User: An arginine sits in a helix between two prolines on the molybdopterin synthase sulfur carrier subunit from Acidobacteriota. What does an antibody Fv need to suit that surface?

Target: MRVQVLFFGVLRDLVGRASETLELDEDATVADVLEHYQSRIPKIREMLPSLALSVNQHYSGPGAVLGNGDEVALLPPVSGGACR

Starting design: VH: DVQLQESGPSLVKPSQTLSLTCSVTGDSVTSVPWSWIRKFPGNRLEYMGYVDLDGDTYYNPSLKSRISITRDTSKNQYYLDLNSVTTEDTATYYCANFNLRYWGQGTLVTVSA VL: DIVLTQSPATLSVTPGNSVSLSCRASQSVVWLLHWYQQKSHESPRLLIKYADVRASGIPSRFRGRGRGTRFRLSINSVETEDFGMYFCQQPVTLHVTFGGGTKLEIK

Advisor: That arginine is target R45, with numbering sequential along each chain. Nothing here is measured: the structures are computed, and each effect is called from how a model judges the interface.

User: Is binding lost with light-chain Y50->G?

Advisor: Yes, predicted binding declines. Glycine strips an aromatic ring from CDR-L2, but neither this variant nor the start is placed reliably on the target, so contacts cannot explain the decline.

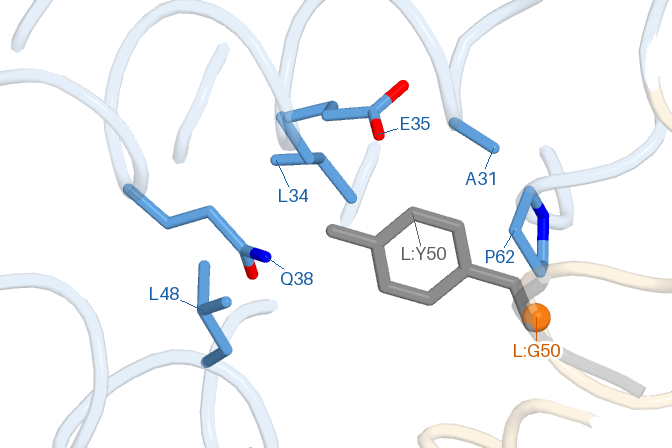
Light-chain Y50->G is shown near target L34, E35 and Q38, with the old side chain gray, the new residue orange and target residues blue. Each close-up shows one of several predicted models, with close polar atoms joined by dashes; the text counts only contacts that most of the models share.

User: Rate light-chain L32->K: helps, hurts, or neutral?

Advisor: It hurts the prediction relative to the start. A charge replaces a hydrophobic side chain in CDR-L1, though the pose remains too uncertain to say what it meets.

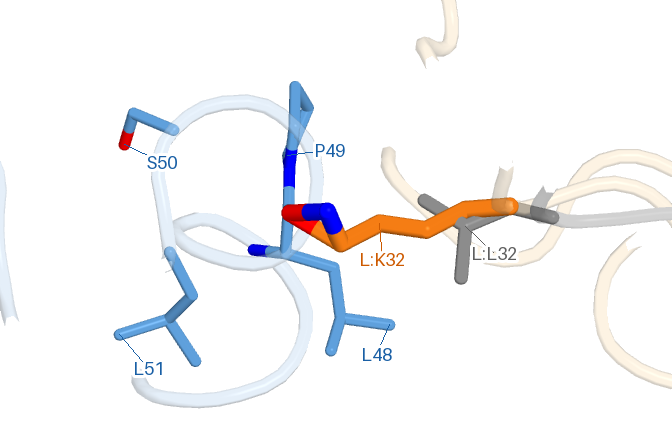
Light-chain L32->K is shown beside target L48, P49, S50 and L51.

User: Does heavy-chain P33->F do anything to binding at all?

Advisor: Yes, it is predicted to weaken it. This CDR-H1 position becomes bulkier, again without a trustworthy pose to interpret. The start remains the best design so far.

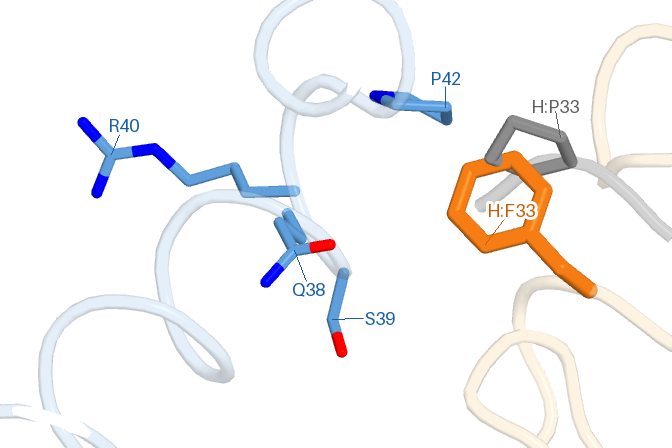
Heavy-chain P33->F is shown near target S39, R40 and P42.

User: Before I order light-chain V30->R + V92->A, does the pair hurt binding?

Advisor: No, it greatly helps predicted binding and becomes the best design so far, now with a well-defined pose. In CDR-L1, R30 hydrogen-bonds to the backbone of target L48, P49 and L51 and rests against P49. Arginine's several donors suit the carbonyls exposed where a helix ends. A92, in CDR-L3, only grazes target R45 and P49, but this round cannot separate the two contributions.

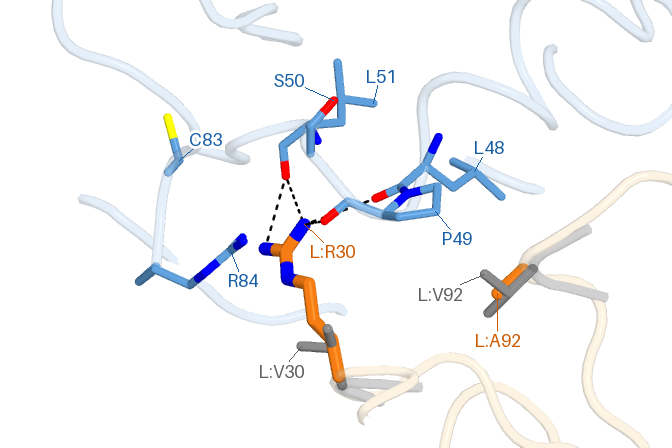
Light-chain V30->R + V92->A is shown with target L48, P49, S50 and L51.

User: What does heavy-chain V32->I + light-chain L32->F do to binding?

Advisor: It weakens predicted binding. Heavy-chain V32 lies against target R40, whereas isoleucine only brushes S39 and R40. The light-chain phenylalanine keeps target L48 but trades P49 for L34, and light-chain Y50's hydrogen bond moves from target E35's side chain to its backbone. Either substitution could be responsible, and neither is kept.

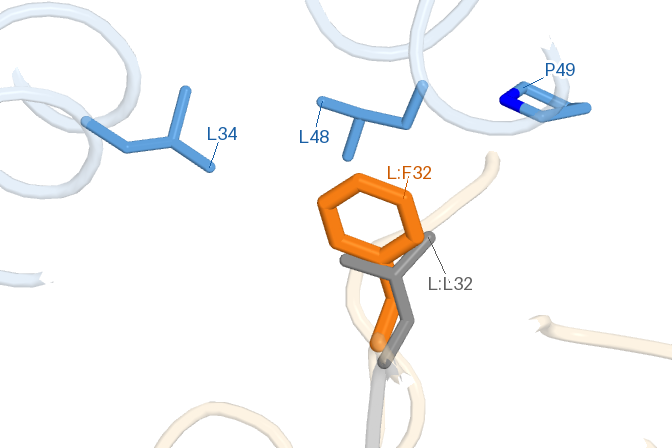
Light-chain L32->F is shown with target L34, L48 and P49.

User: Were the binder to carry heavy-chain N99->I, how would it fare?

Advisor: Likely worse than the best design so far. In CDR-H3, N99 hydrogen-bonds to target E35 and touches S39. Isoleucine merely leans on E35, and heavy-chain V32 and P33 lose target R40. The glutamate probably prefers a hydrogen-bond donor to a hydrocarbon neighbor.

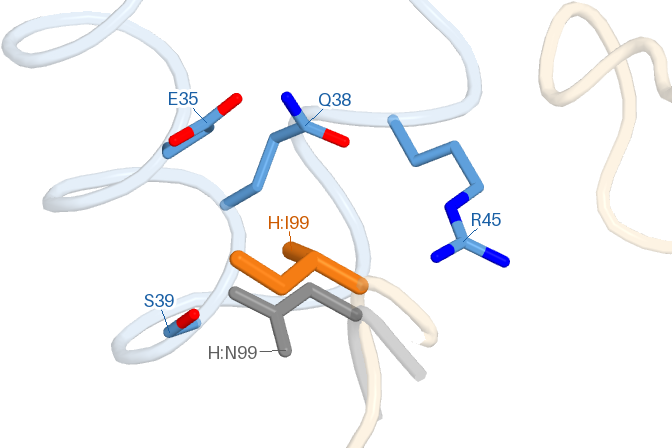
Heavy-chain N99->I is shown near target E35, Q38 and S39.

User: Is binding lost with heavy-chain F98->D?

Advisor: Yes, modelled binding declines. This CDR-H3 phenylalanine lies across target Q38, S39, P42 and R45, and its backbone hydrogen-bonds to R45. Aspartate offers only a salt bridge to R45, which apparently cannot replace that broad coverage.

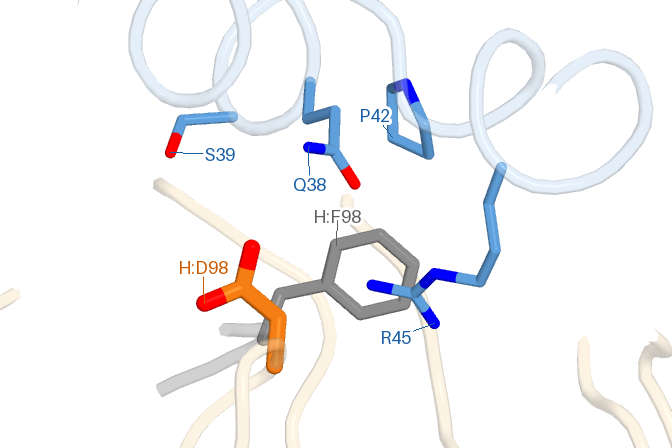
Heavy-chain F98->D is shown among target Q38, S39, P42 and R45.

User: Rate light-chain V53->F: helps, hurts, or neutral?

Advisor: It hurts, by prediction. Valine in CDR-L2 touches target A31, and phenylalanine also reaches P62 and G63. However, light-chain Y50 loses its packing against target L34 and E35, so the larger ring may gain contacts at its neighbor's expense.

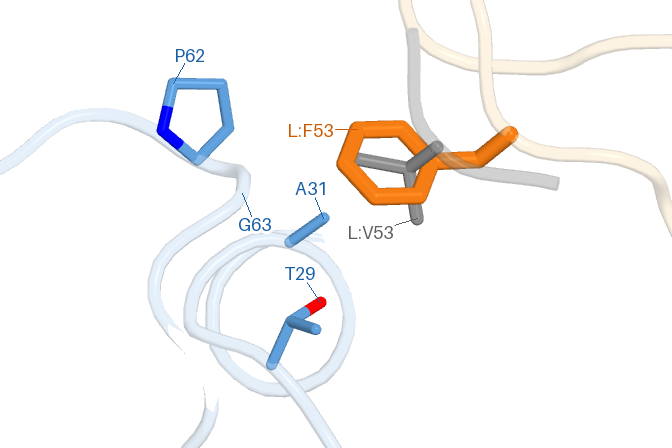
Light-chain V53->F is shown with target A31, P62 and G63.

User: Does light-chain P91->I do anything to binding at all?

Advisor: Yes, it strengthens predicted binding greatly and is carried forward. Proline in CDR-L3 scarcely reaches target R45, while isoleucine sits against it. Arginine has a long hydrocarbon stem, and the branched side chain plausibly fills space beside it.

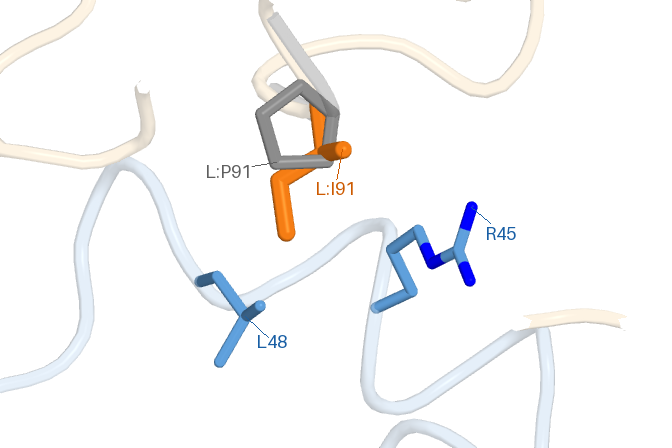
Light-chain P91->I is shown beside target R45 and L48.

User: Before light-chain R30->L + V53->Y goes on the order sheet, does it hurt binding?

Advisor: Yes, predicted binding suffers badly. Leucine still touches target P49 but cannot make arginine's hydrogen bonds to the target backbone. Tyrosine gives up target A31 and finds no lasting partner. Light-chain W31 and Y50 also lose target L34. The missing hydrogen bonds are a plausible cause, though bulk at light-chain position 53 may contribute.

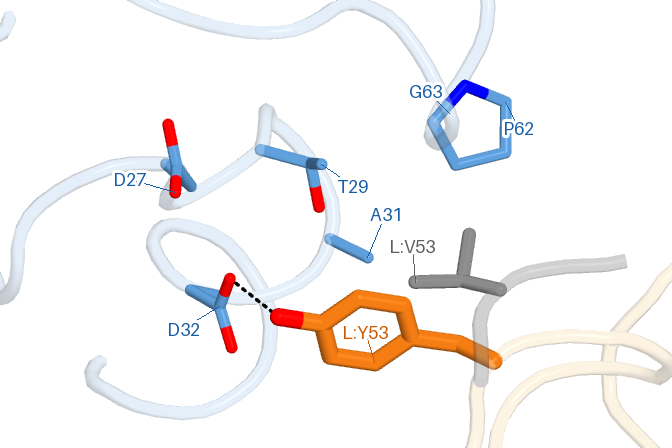
Light-chain V53->Y is shown near target A31, D32 and P62.

User: What does heavy-chain N99->T do to binding?

Advisor: It weakens computed binding. Threonine keeps the contact with target S39 but loses the hydrogen bond to E35. Together with the isoleucine result, this suggests that the position needs both a donor and enough reach.

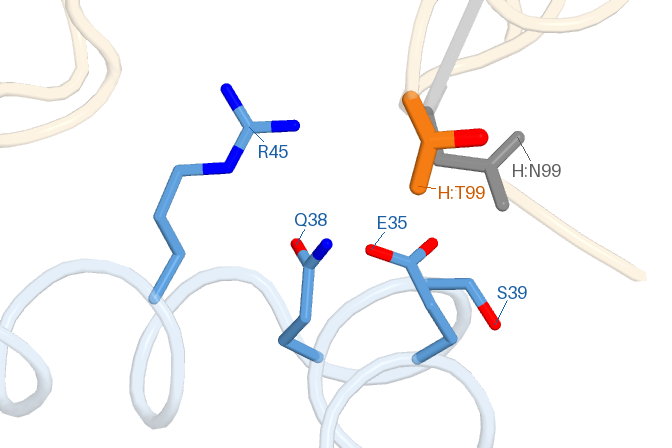
Heavy-chain N99->T is shown with target E35, Q38 and S39.

User: Were the binder to carry heavy-chain V32->I alone, how would it fare?

Advisor: Likely on par with the best design so far, so valine stays. Faint contacts with target S39 and R40 become firmer packing against R40, without benefit. That casts suspicion on light-chain L32->F in the earlier pair, although the background has since changed.

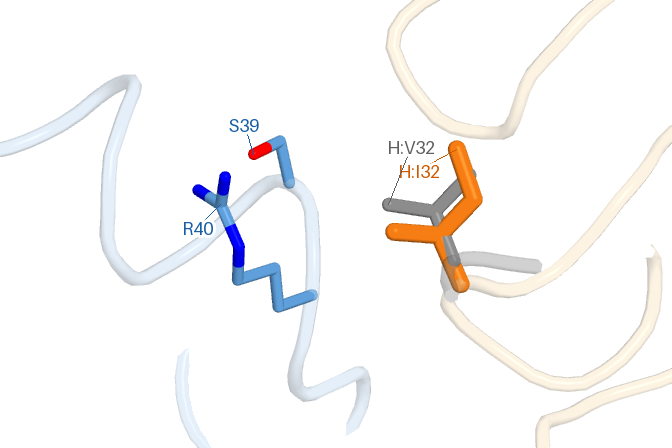
Heavy-chain V32->I is shown beside target S39 and R40.

User: Is binding lost with heavy-chain P33->A?

Advisor: No, predicted binding improves, and alanine is kept. Proline rests on target R40 and P42, whereas alanine forms a backbone-to-backbone hydrogen bond with S39, possibly using the amide hydrogen that proline lacks. Heavy-chain D52 and L53 pick up target P42 and R40, respectively. The gain comes despite heavy-chain F98 losing its hydrogen bond to target R45, and heavy-chain N99 shifting its bond to the backbone of target E35.

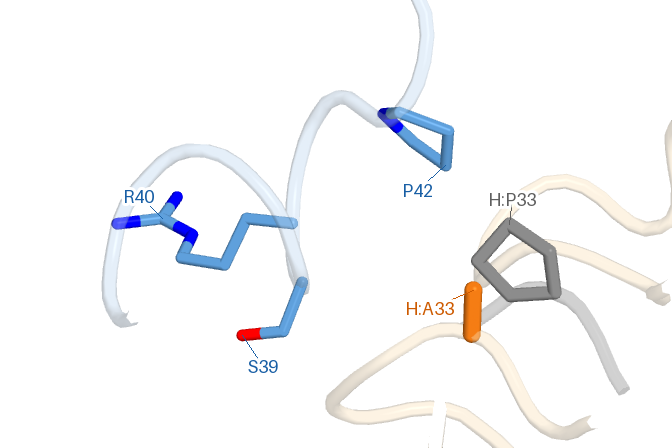
Heavy-chain P33->A is shown with target S39, R40 and P42.

User: Rate heavy-chain D52->M + F98->E: helps, hurts, or neutral?

Advisor: It hurts the prediction severely. Methionine in CDR-H2 touches target P42, as aspartate does. Glutamate exchanges the ring's broad packing for a salt bridge with target R45, and heavy-chain A33 loses its bond to target S39. Removing the ring probably matters, but its share is not isolated.

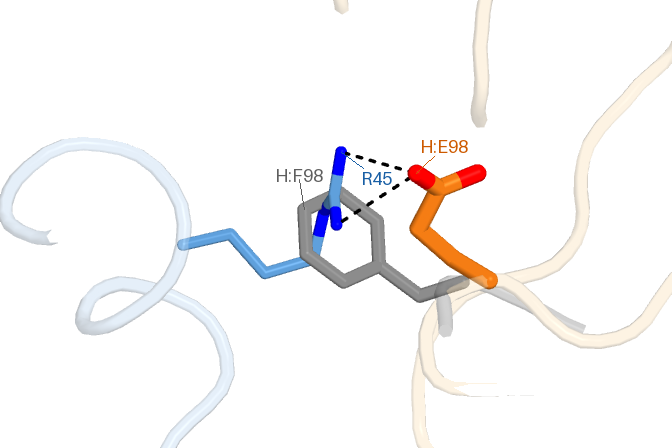
Heavy-chain F98->E is shown by target R45, with the old binder laid onto the new pose.

User: With heavy-chain A33 in place, does heavy-chain F98->D do anything to binding?

Advisor: Yes, it again weakens predicted binding. Aspartate pairs with target R45 and this time touches P42, but it leaves Q38 and S39, while heavy-chain N99 loses target E35. Matching the arginine's charge still seems worth less than covering the surface around it.

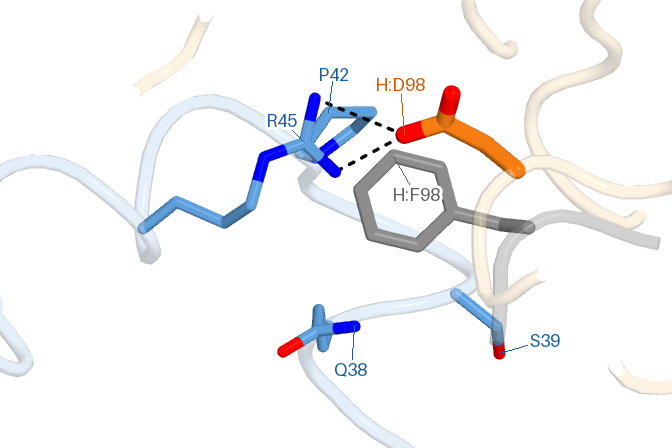
Heavy-chain F98->D is shown with target Q38, S39, P42 and R45.

User: Before I order heavy-chain V32->T + light-chain L94->I, does that hurt binding?

Advisor: No, it is predicted to be essentially neutral, and the pair is not kept. Threonine retains target S39 and adds R40. In CDR-L3, isoleucine retains target E46 and trades R45 for P42. Both positions may tolerate similarly sized side chains, unless opposing effects cancel.

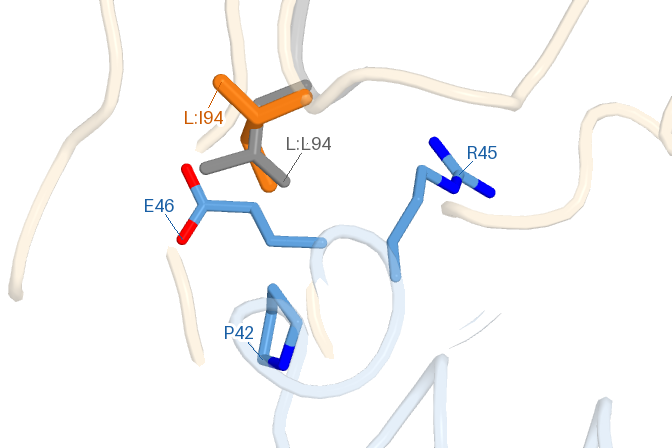
Light-chain L94->I is shown near target P42, R45 and E46.

User: Which design is best overall?

Advisor: The one carrying light-chain V30->R + V92->A + P91->I and heavy-chain P33->A. It is predicted to bind far better than the start, with a confidently modelled interface.

Its sequence: VH: DVQLQESGPSLVKPSQTLSLTCSVTGDSVTSVAWSWIRKFPGNRLEYMGYVDLDGDTYYNPSLKSRISITRDTSKNQYYLDLNSVTTEDTATYYCANFNLRYWGQGTLVTVSA VL: DIVLTQSPATLSVTPGNSVSLSCRASQSVRWLLHWYQQKSHESPRLLIKYADVRASGIPSRFRGRGRGTRFRLSINSVETEDFGMYFCQQIATLHVTFGGGTKLEIK

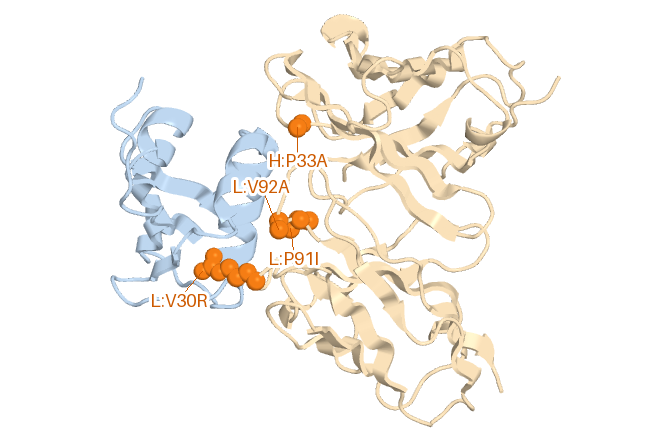
The whole complex is shown with the target pale blue, the binder pale orange and the side chains that differ from the start as orange spheres.

User: So what does this target want from a binder?

Advisor: The predictions favor hydrophobic packing around target R45: an aromatic ring at heavy-chain 98 and isoleucine at light-chain 91, supported by light-chain L94 and V96. They also favor hydrogen bonds to the target backbone, with arginine at light-chain 30 reaching target L48 and L51, alanine at heavy-chain 33 meeting target S39, and asparagine at heavy-chain 99 meeting target E35.

The favored design keeps light-chain W31 and Y50 over target L34 and P62, light-chain L32 against target L48 and P49, and light-chain K49 salt-bridged to target D32 and E35. Heavy-chain 32 appears tolerant of modest changes.

The predictions argue against acids at heavy-chain 98, isoleucine or threonine at heavy-chain 99, and large rings at light-chain 53 or heavy-chain 33. Here, a new salt bridge or extra contact can cost more than it brings when existing packing is lost.